Antibody side chains at the surface of a CopG family regulator

A phenylalanine sits in a loop of the target, a bacterial CopG family transcriptional regulator, just beyond a pair of helical glutamates. The binder facing it is an antibody Fv. All structures and binding effects here are a prediction model's presumably reasonable guesses, not measurements.

Target: MSKHEEIHEAAQRVEVPLSDYMVRLFAEELPFVDSMSRGRIYELLREHKAAGKPEITSQEELPAEIRELMDL

Starting antibody: VH: EVKLVESGGDLVKPGGSLKLSCAASGFTLSDYLMSWVRQTPDKRLEWVATIKRDSSKTYYPDSVKGRFTISRDNAKNTLYLQIDSLKSEDTAIYFCARHSYSDTSFYWGQGTSVTVSS VL: DIVMTQSPATLSVTPGDRVSLSCRASQTIGKGLHWYQQKSHESPRLLIKFASTLESGIPSRFSGSGSGSDFTLSINSVEPEDVGVYYCQNGYEVPLTFGGGTKLEIK

Numbering runs sequentially along each chain, not by an antibody scheme.

The first mutant, heavy-chain Lys57Phe, removes a salt bridge to target Asp71. It scores level with the start and is set aside. The ring rests against Asp71 while heavy-chain Tyr59 gains a hydrogen bond to that aspartate, perhaps compensating.

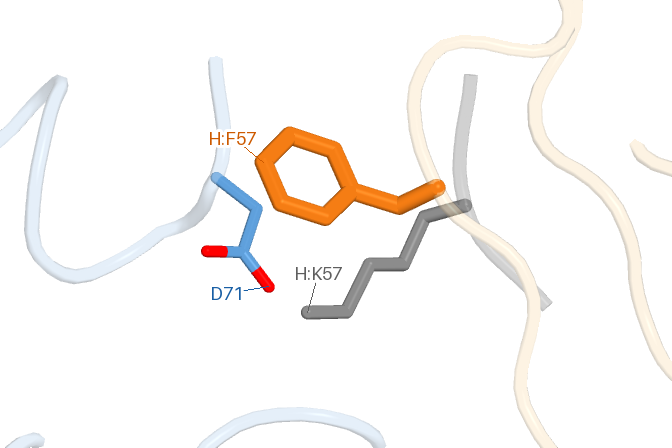
Heavy-chain Lys57Phe beside target Asp71, with the old side chain gray, the new one orange and the target blue. Dashes in these pictures mark polar contacts in a single prediction; the text follows the consensus of the predictions, so the two can differ.

Heavy-chain Tyr59Trp enlarges a ring lying against target Phe32. Predicted binding is essentially unchanged, so tyrosine stays. Tryptophan still meets Phe32 in a shifted pose, suggesting that extra aromatic surface adds little.

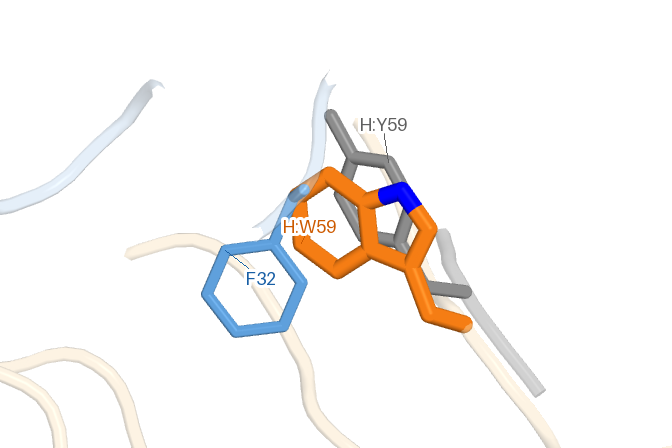
Heavy-chain Tyr59Trp beside target Phe32.

In heavy-chain Asp31Ser/Tyr101Arg/Thr104Asn, the old aspartate has no steady partner, the tyrosine touches target Arg24, and the threonine touches target Pro31 and Phe32. The combination is expected to hurt. It cannot be placed reliably on the target, leaving the cause unclear.

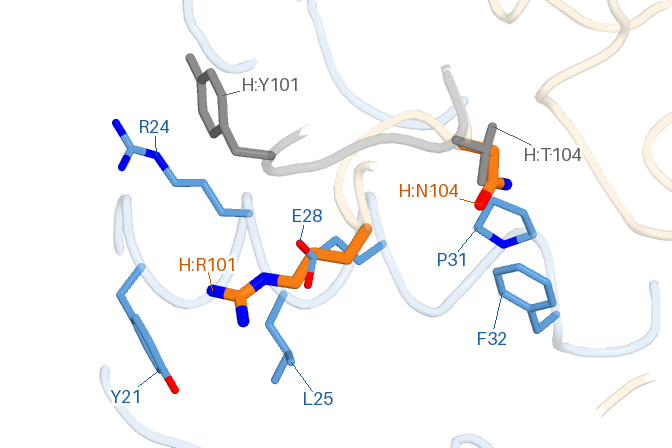
Heavy-chain Tyr101Arg/Thr104Asn laid onto the earlier pose, near target Arg24, Glu28, Pro31 and Phe32.

Light-chain Thr53Ala trims a residue with no lasting target contact. It scores about the same as the start and is not kept. Its pose is too uncertain to interpret.

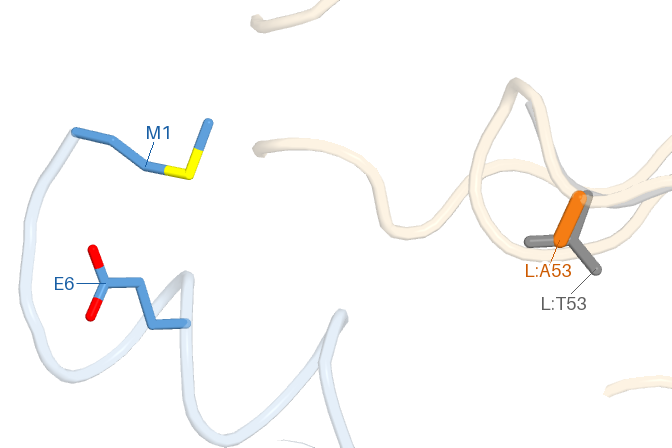
Light-chain Thr53Ala with target Met1 and Glu6.

Heavy-chain Ser102Gly comes with light-chain Lys31Arg; the serine, in CDR-H3, lies against target Arg24, and the lysine grazes target Gln12. The pair is predicted to improve binding and becomes the best design so far. The glycine backbone hydrogen-bonds to target Glu28, while the arginine finds no steady partner. Losing a side chain may let the loop approach Glu28, though neither replacement is tested alone.

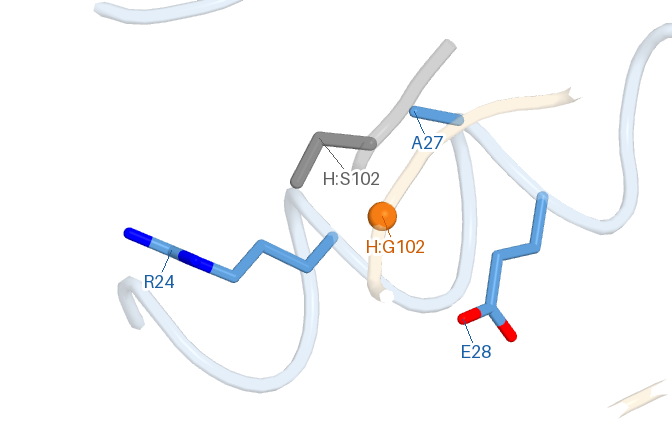
Heavy-chain Ser102Gly near target Arg24, Ala27 and Glu28.

On that background, heavy-chain Tyr101Arg exchanges a ring that contacts target Arg24 and Glu28. The replacement is computed to be favorable and is carried forward. The new arginine forms a salt bridge with Glu28, and heavy-chain Arg53 gains one with target Glu29. Positive charge probably suits this acidic patch, a benefit that the earlier triple mutant's other replacements or background may have hidden.

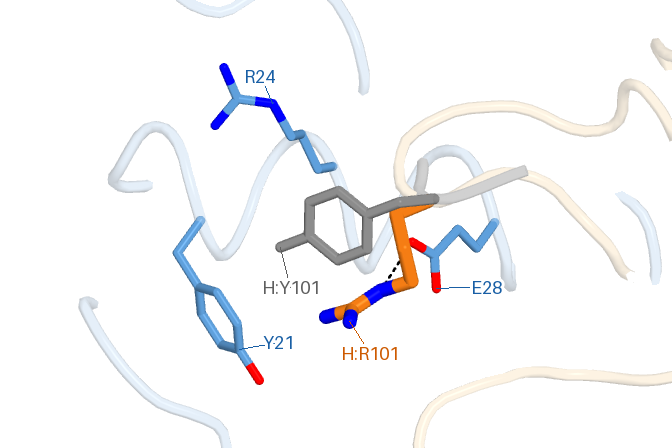
Heavy-chain Tyr101Arg with target Tyr21, Arg24 and Glu28.

Heavy-chain Arg53Met/Gly102Trp with light-chain Gly32Ser alters the arginine bridging both glutamates, the glycine bonded to target Glu28, and a glycine without steady contacts. This mutant scores far below the best design so far. Methionine only brushes Glu28, tryptophan leans on target Tyr21 and Arg24, and heavy-chain Arg101 loses its salt bridge. The new packing apparently cannot repay the lost charge pairs.

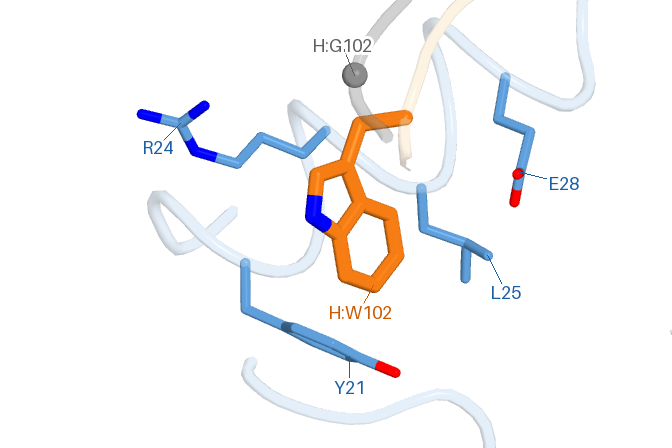
Heavy-chain Gly102Trp near target Tyr21, Arg24 and Glu28.

Next is light-chain Gly30Asp/Arg31Ser/Val94Asn. The glycine skims target Glu5 and Ile7, the arginine has no steady partner, and the valine touches target Phe32 while bonding backbone to backbone with Pro31. The mutant is predicted to destabilize the complex greatly. Asparagine preserves the valine's contacts and serine hydrogen-bonds to target Glu9, but the aspartate also lands beside Glu9, making repulsion a plausible cause.

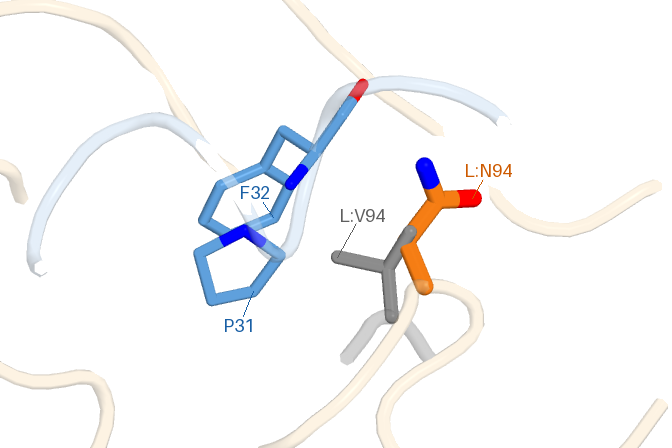
Light-chain Val94Asn beside target Pro31 and Phe32.

Heavy-chain Arg101Lys with light-chain Tyr92Phe/Leu96Thr changes residues that respectively bridge to target Glu28, lie against His8 and graze Phe32. Together they are expected to hurt badly. The pose moves, the lysine makes no salt bridge, the phenylalanine leaves His8, and the threonine has no steady contact. Lysine may lack arginine's reach, although the light-chain replacements could matter as much.

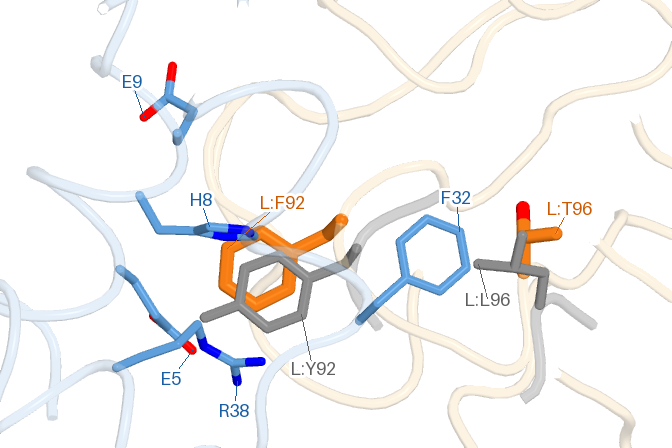
Light-chain Tyr92Phe/Leu96Thr with target His8, Glu9 and Phe32.

Light-chain Gly91Ile adds bulk where glycine scarcely reaches target Pro31. The computed effect is neutral, and glycine stays. Isoleucine also only skims Pro31, so its extra surface seems to go unused.

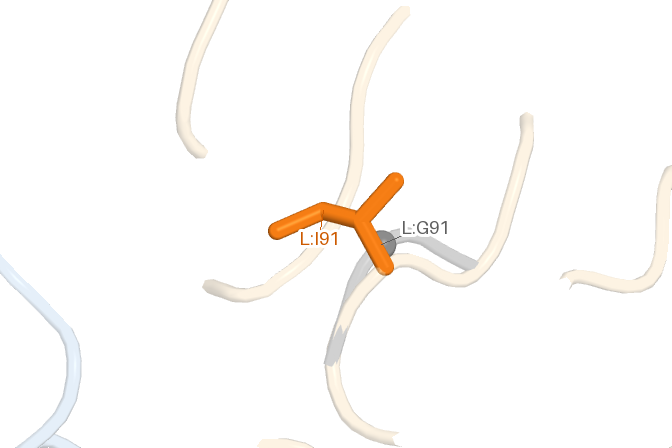
Light-chain Gly91Ile, with no target residue near enough to draw.

Heavy-chain Lys57Arg/Gly102Tyr/Thr104Leu replaces partners of target Asp71, Glu28 and Pro31, respectively. It is predicted to impair binding. Arginine keeps the Asp71 salt bridge and leucine covers target Pro31 and Phe32, but tyrosine trades the Glu28 bond for contact with target Ile7 and Arg24. The shifted pose brings heavy-chain Arg53 and Arg101 near Arg24, where like charges probably repel.

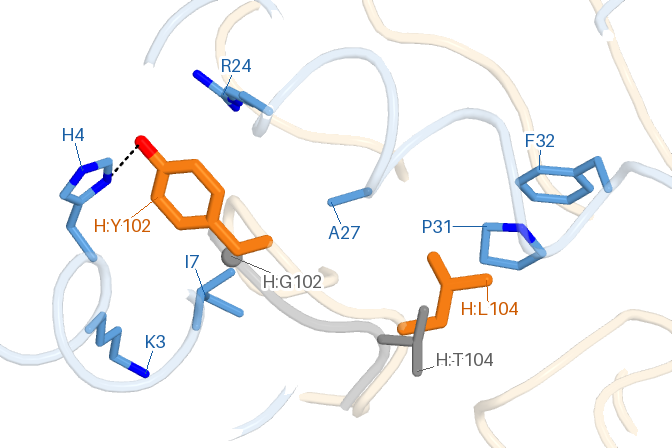
Heavy-chain Gly102Tyr/Thr104Leu near target Ile7, Arg24, Pro31 and Phe32, with the old binder laid onto the new pose.

In light-chain Gly30Ser/Tyr92Leu/Leu96Phe, the old tyrosine rests on target His8, while the glycine brushes target Glu5 and Ile7 and the leucine brushes Phe32. The mutant scores below the best design so far. Serine now meets target Glu9, the new leucine holds His8 with an added backbone hydrogen bond, and phenylalanine contacts target Pro31 and Phe32. These contacts do not explain the decline.

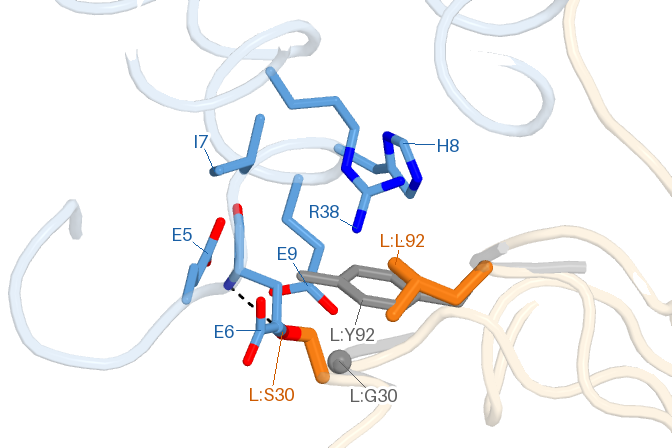
Light-chain Gly30Ser/Tyr92Leu near target Glu5, His8 and Glu9.

Heavy-chain Tyr59Met/Thr104Glu with light-chain Phe50Ile replaces neighbors of target Phe32 and Pro31, plus a ring currently without a steady partner. The set is computed to be strongly unfavorable. No dependable pose emerges, so repulsion between the added glutamate and the target's acidic patch is only a guess.

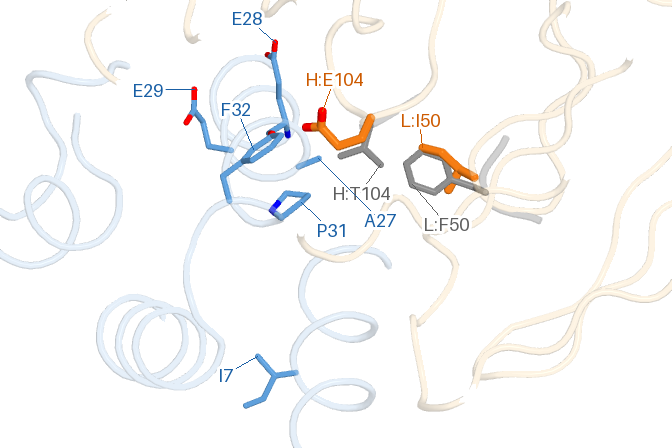
Heavy-chain Thr104Glu and light-chain Phe50Ile with target Ile7, Glu28, Glu29 and Pro31.

Heavy-chain Thr104Ser accompanies light-chain Gly91Asn/Glu93Tyr. The threonine touches target Pro31, the glycine grazes it, and the glutamate forms a salt bridge with target Arg38. This mutant is predicted to stabilize the complex, and all three replacements are kept. Serine hydrogen-bonds to the backbone of target Glu28, the asparagine's backbone bonds to target His8, and tyrosine lies across target Val33 and Asp34. Light-chain Tyr92 also gains a backbone bond to Arg38. These gains may jointly outweigh the lost salt bridge.

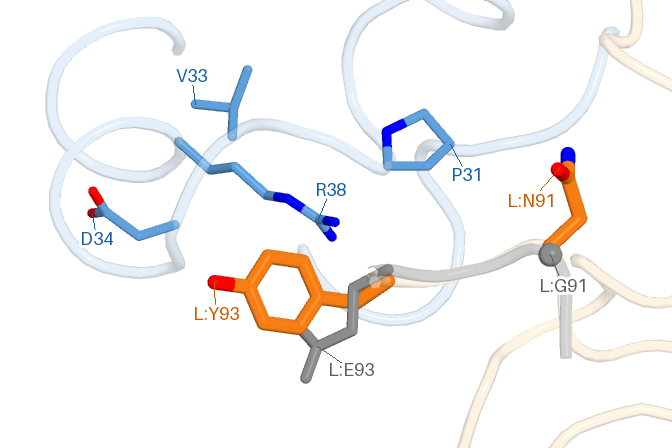
Light-chain Gly91Asn/Glu93Tyr with target Pro31, Val33, Asp34 and Arg38.

Heavy-chain Ser104Val removes the hydroxyl bonded to the backbone of target Glu28. It is expected to hurt. Valine contacts target Pro31 instead, and heavy-chain Arg101 loses a backbone bond to target Arg24. As a single replacement, it suggests that a small hydrogen-bonding side chain serves better here than nonpolar packing.

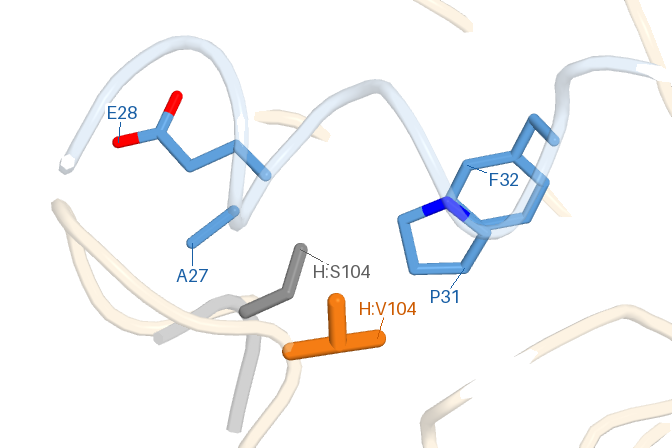
Heavy-chain Ser104Val near target Glu28, Pro31 and Phe32.

Heavy-chain Ser104Tyr with light-chain Phe50Tyr changes that same serine and a ring now resting on target His8. The pair is predicted to impair binding severely. The heavy-chain tyrosine spreads over target Glu28, Pro31 and Phe32 without the serine's hydrogen bond, while the light-chain tyrosine meets target Glu6 and Ile7. Bulk may disturb the CDR-H3 loop, but the two effects cannot be separated.

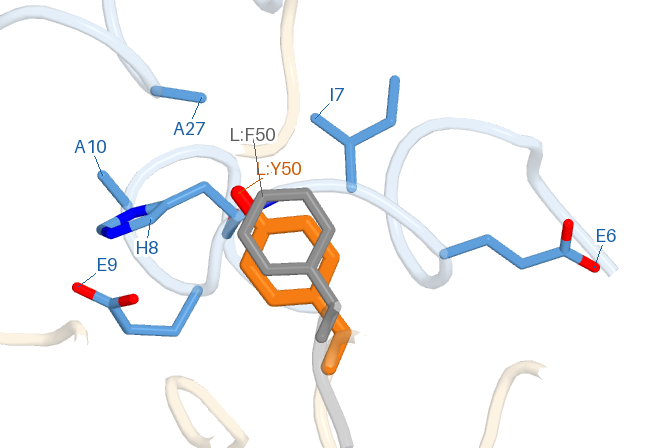
Light-chain Phe50Tyr near target Glu6, Ile7 and His8.

Heavy-chain Leu29Phe/Gly102Ser with light-chain Tyr93Asn alters a leucine without steady contacts, the glycine bonded to target Glu28, and the tyrosine over target Val33 and Asp34. It scores far below the best design so far. Phenylalanine finds no partner, serine returns to target Arg24, and asparagine bonds to the backbone of target Pro31 and Val33. Losing the Glu28 bond and the tyrosine's packing may both contribute.

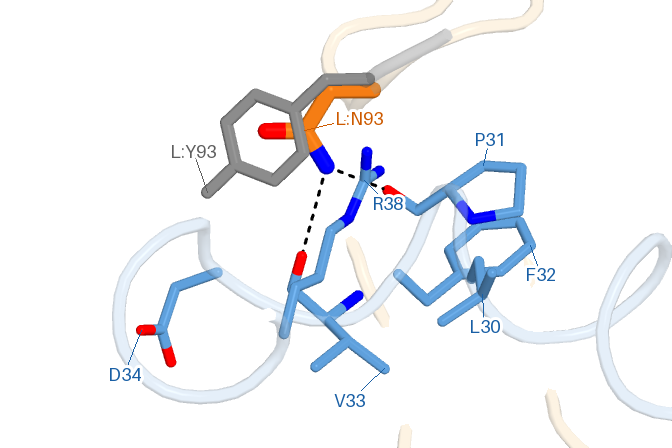
Light-chain Tyr93Asn with target Pro31, Val33, Asp34 and Arg38.

The best design overall carries heavy-chain Tyr101Arg/Ser102Gly/Thr104Ser and light-chain Lys31Arg/Gly91Asn/Glu93Tyr. It scores far above the start, and its interface is predicted with moderate confidence.

Final antibody: VH: EVKLVESGGDLVKPGGSLKLSCAASGFTLSDYLMSWVRQTPDKRLEWVATIKRDSSKTYYPDSVKGRFTISRDNAKNTLYLQIDSLKSEDTAIYFCARHSRGDSSFYWGQGTSVTVSS VL: DIVMTQSPATLSVTPGDRVSLSCRASQTIGRGLHWYQQKSHESPRLLIKFASTLESGIPSRFSGSGSGSDFTLSINSVEPEDVGVYYCQNNYYVPLTFGGGTKLEIK

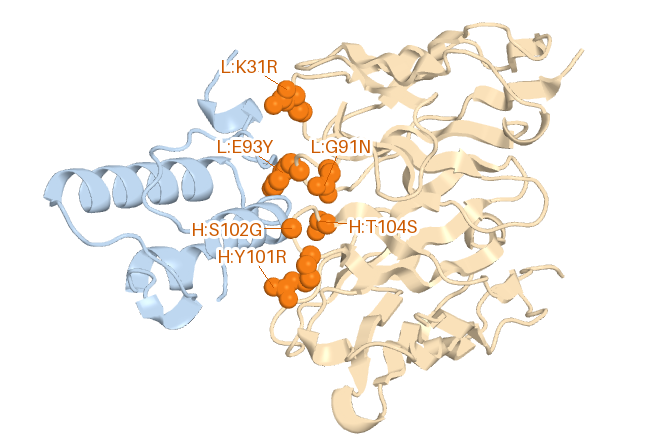
The final complex, with the target pale blue, the binder pale orange and the changed side chains as orange spheres.

The predictions favor positive charge around target Glu28 and Glu29, supplied by heavy-chain Lys52, Arg53 and Arg101. They also favor small residues nearby, with heavy-chain Gly102 and Ser104 both hydrogen-bonding to Glu28. Of these, only Arg101 and Ser104 are supported by single replacements.

Target Phe32 is surrounded in the model by uncharged side chains: heavy-chain Thr50 and Tyr59 and light-chain Val94 and Leu96. Aromatic rings extend the interface, light-chain Phe50 and Tyr92 against target His8 and light-chain Tyr93 against target Val33 and Asp34.

Mostly on the evidence of combined replacements, the predictions disfavor bulk at heavy-chain positions 102 and 104, acidic side chains near target Glu9 or Glu28, and giving up the arginine salt bridges to the glutamate pair.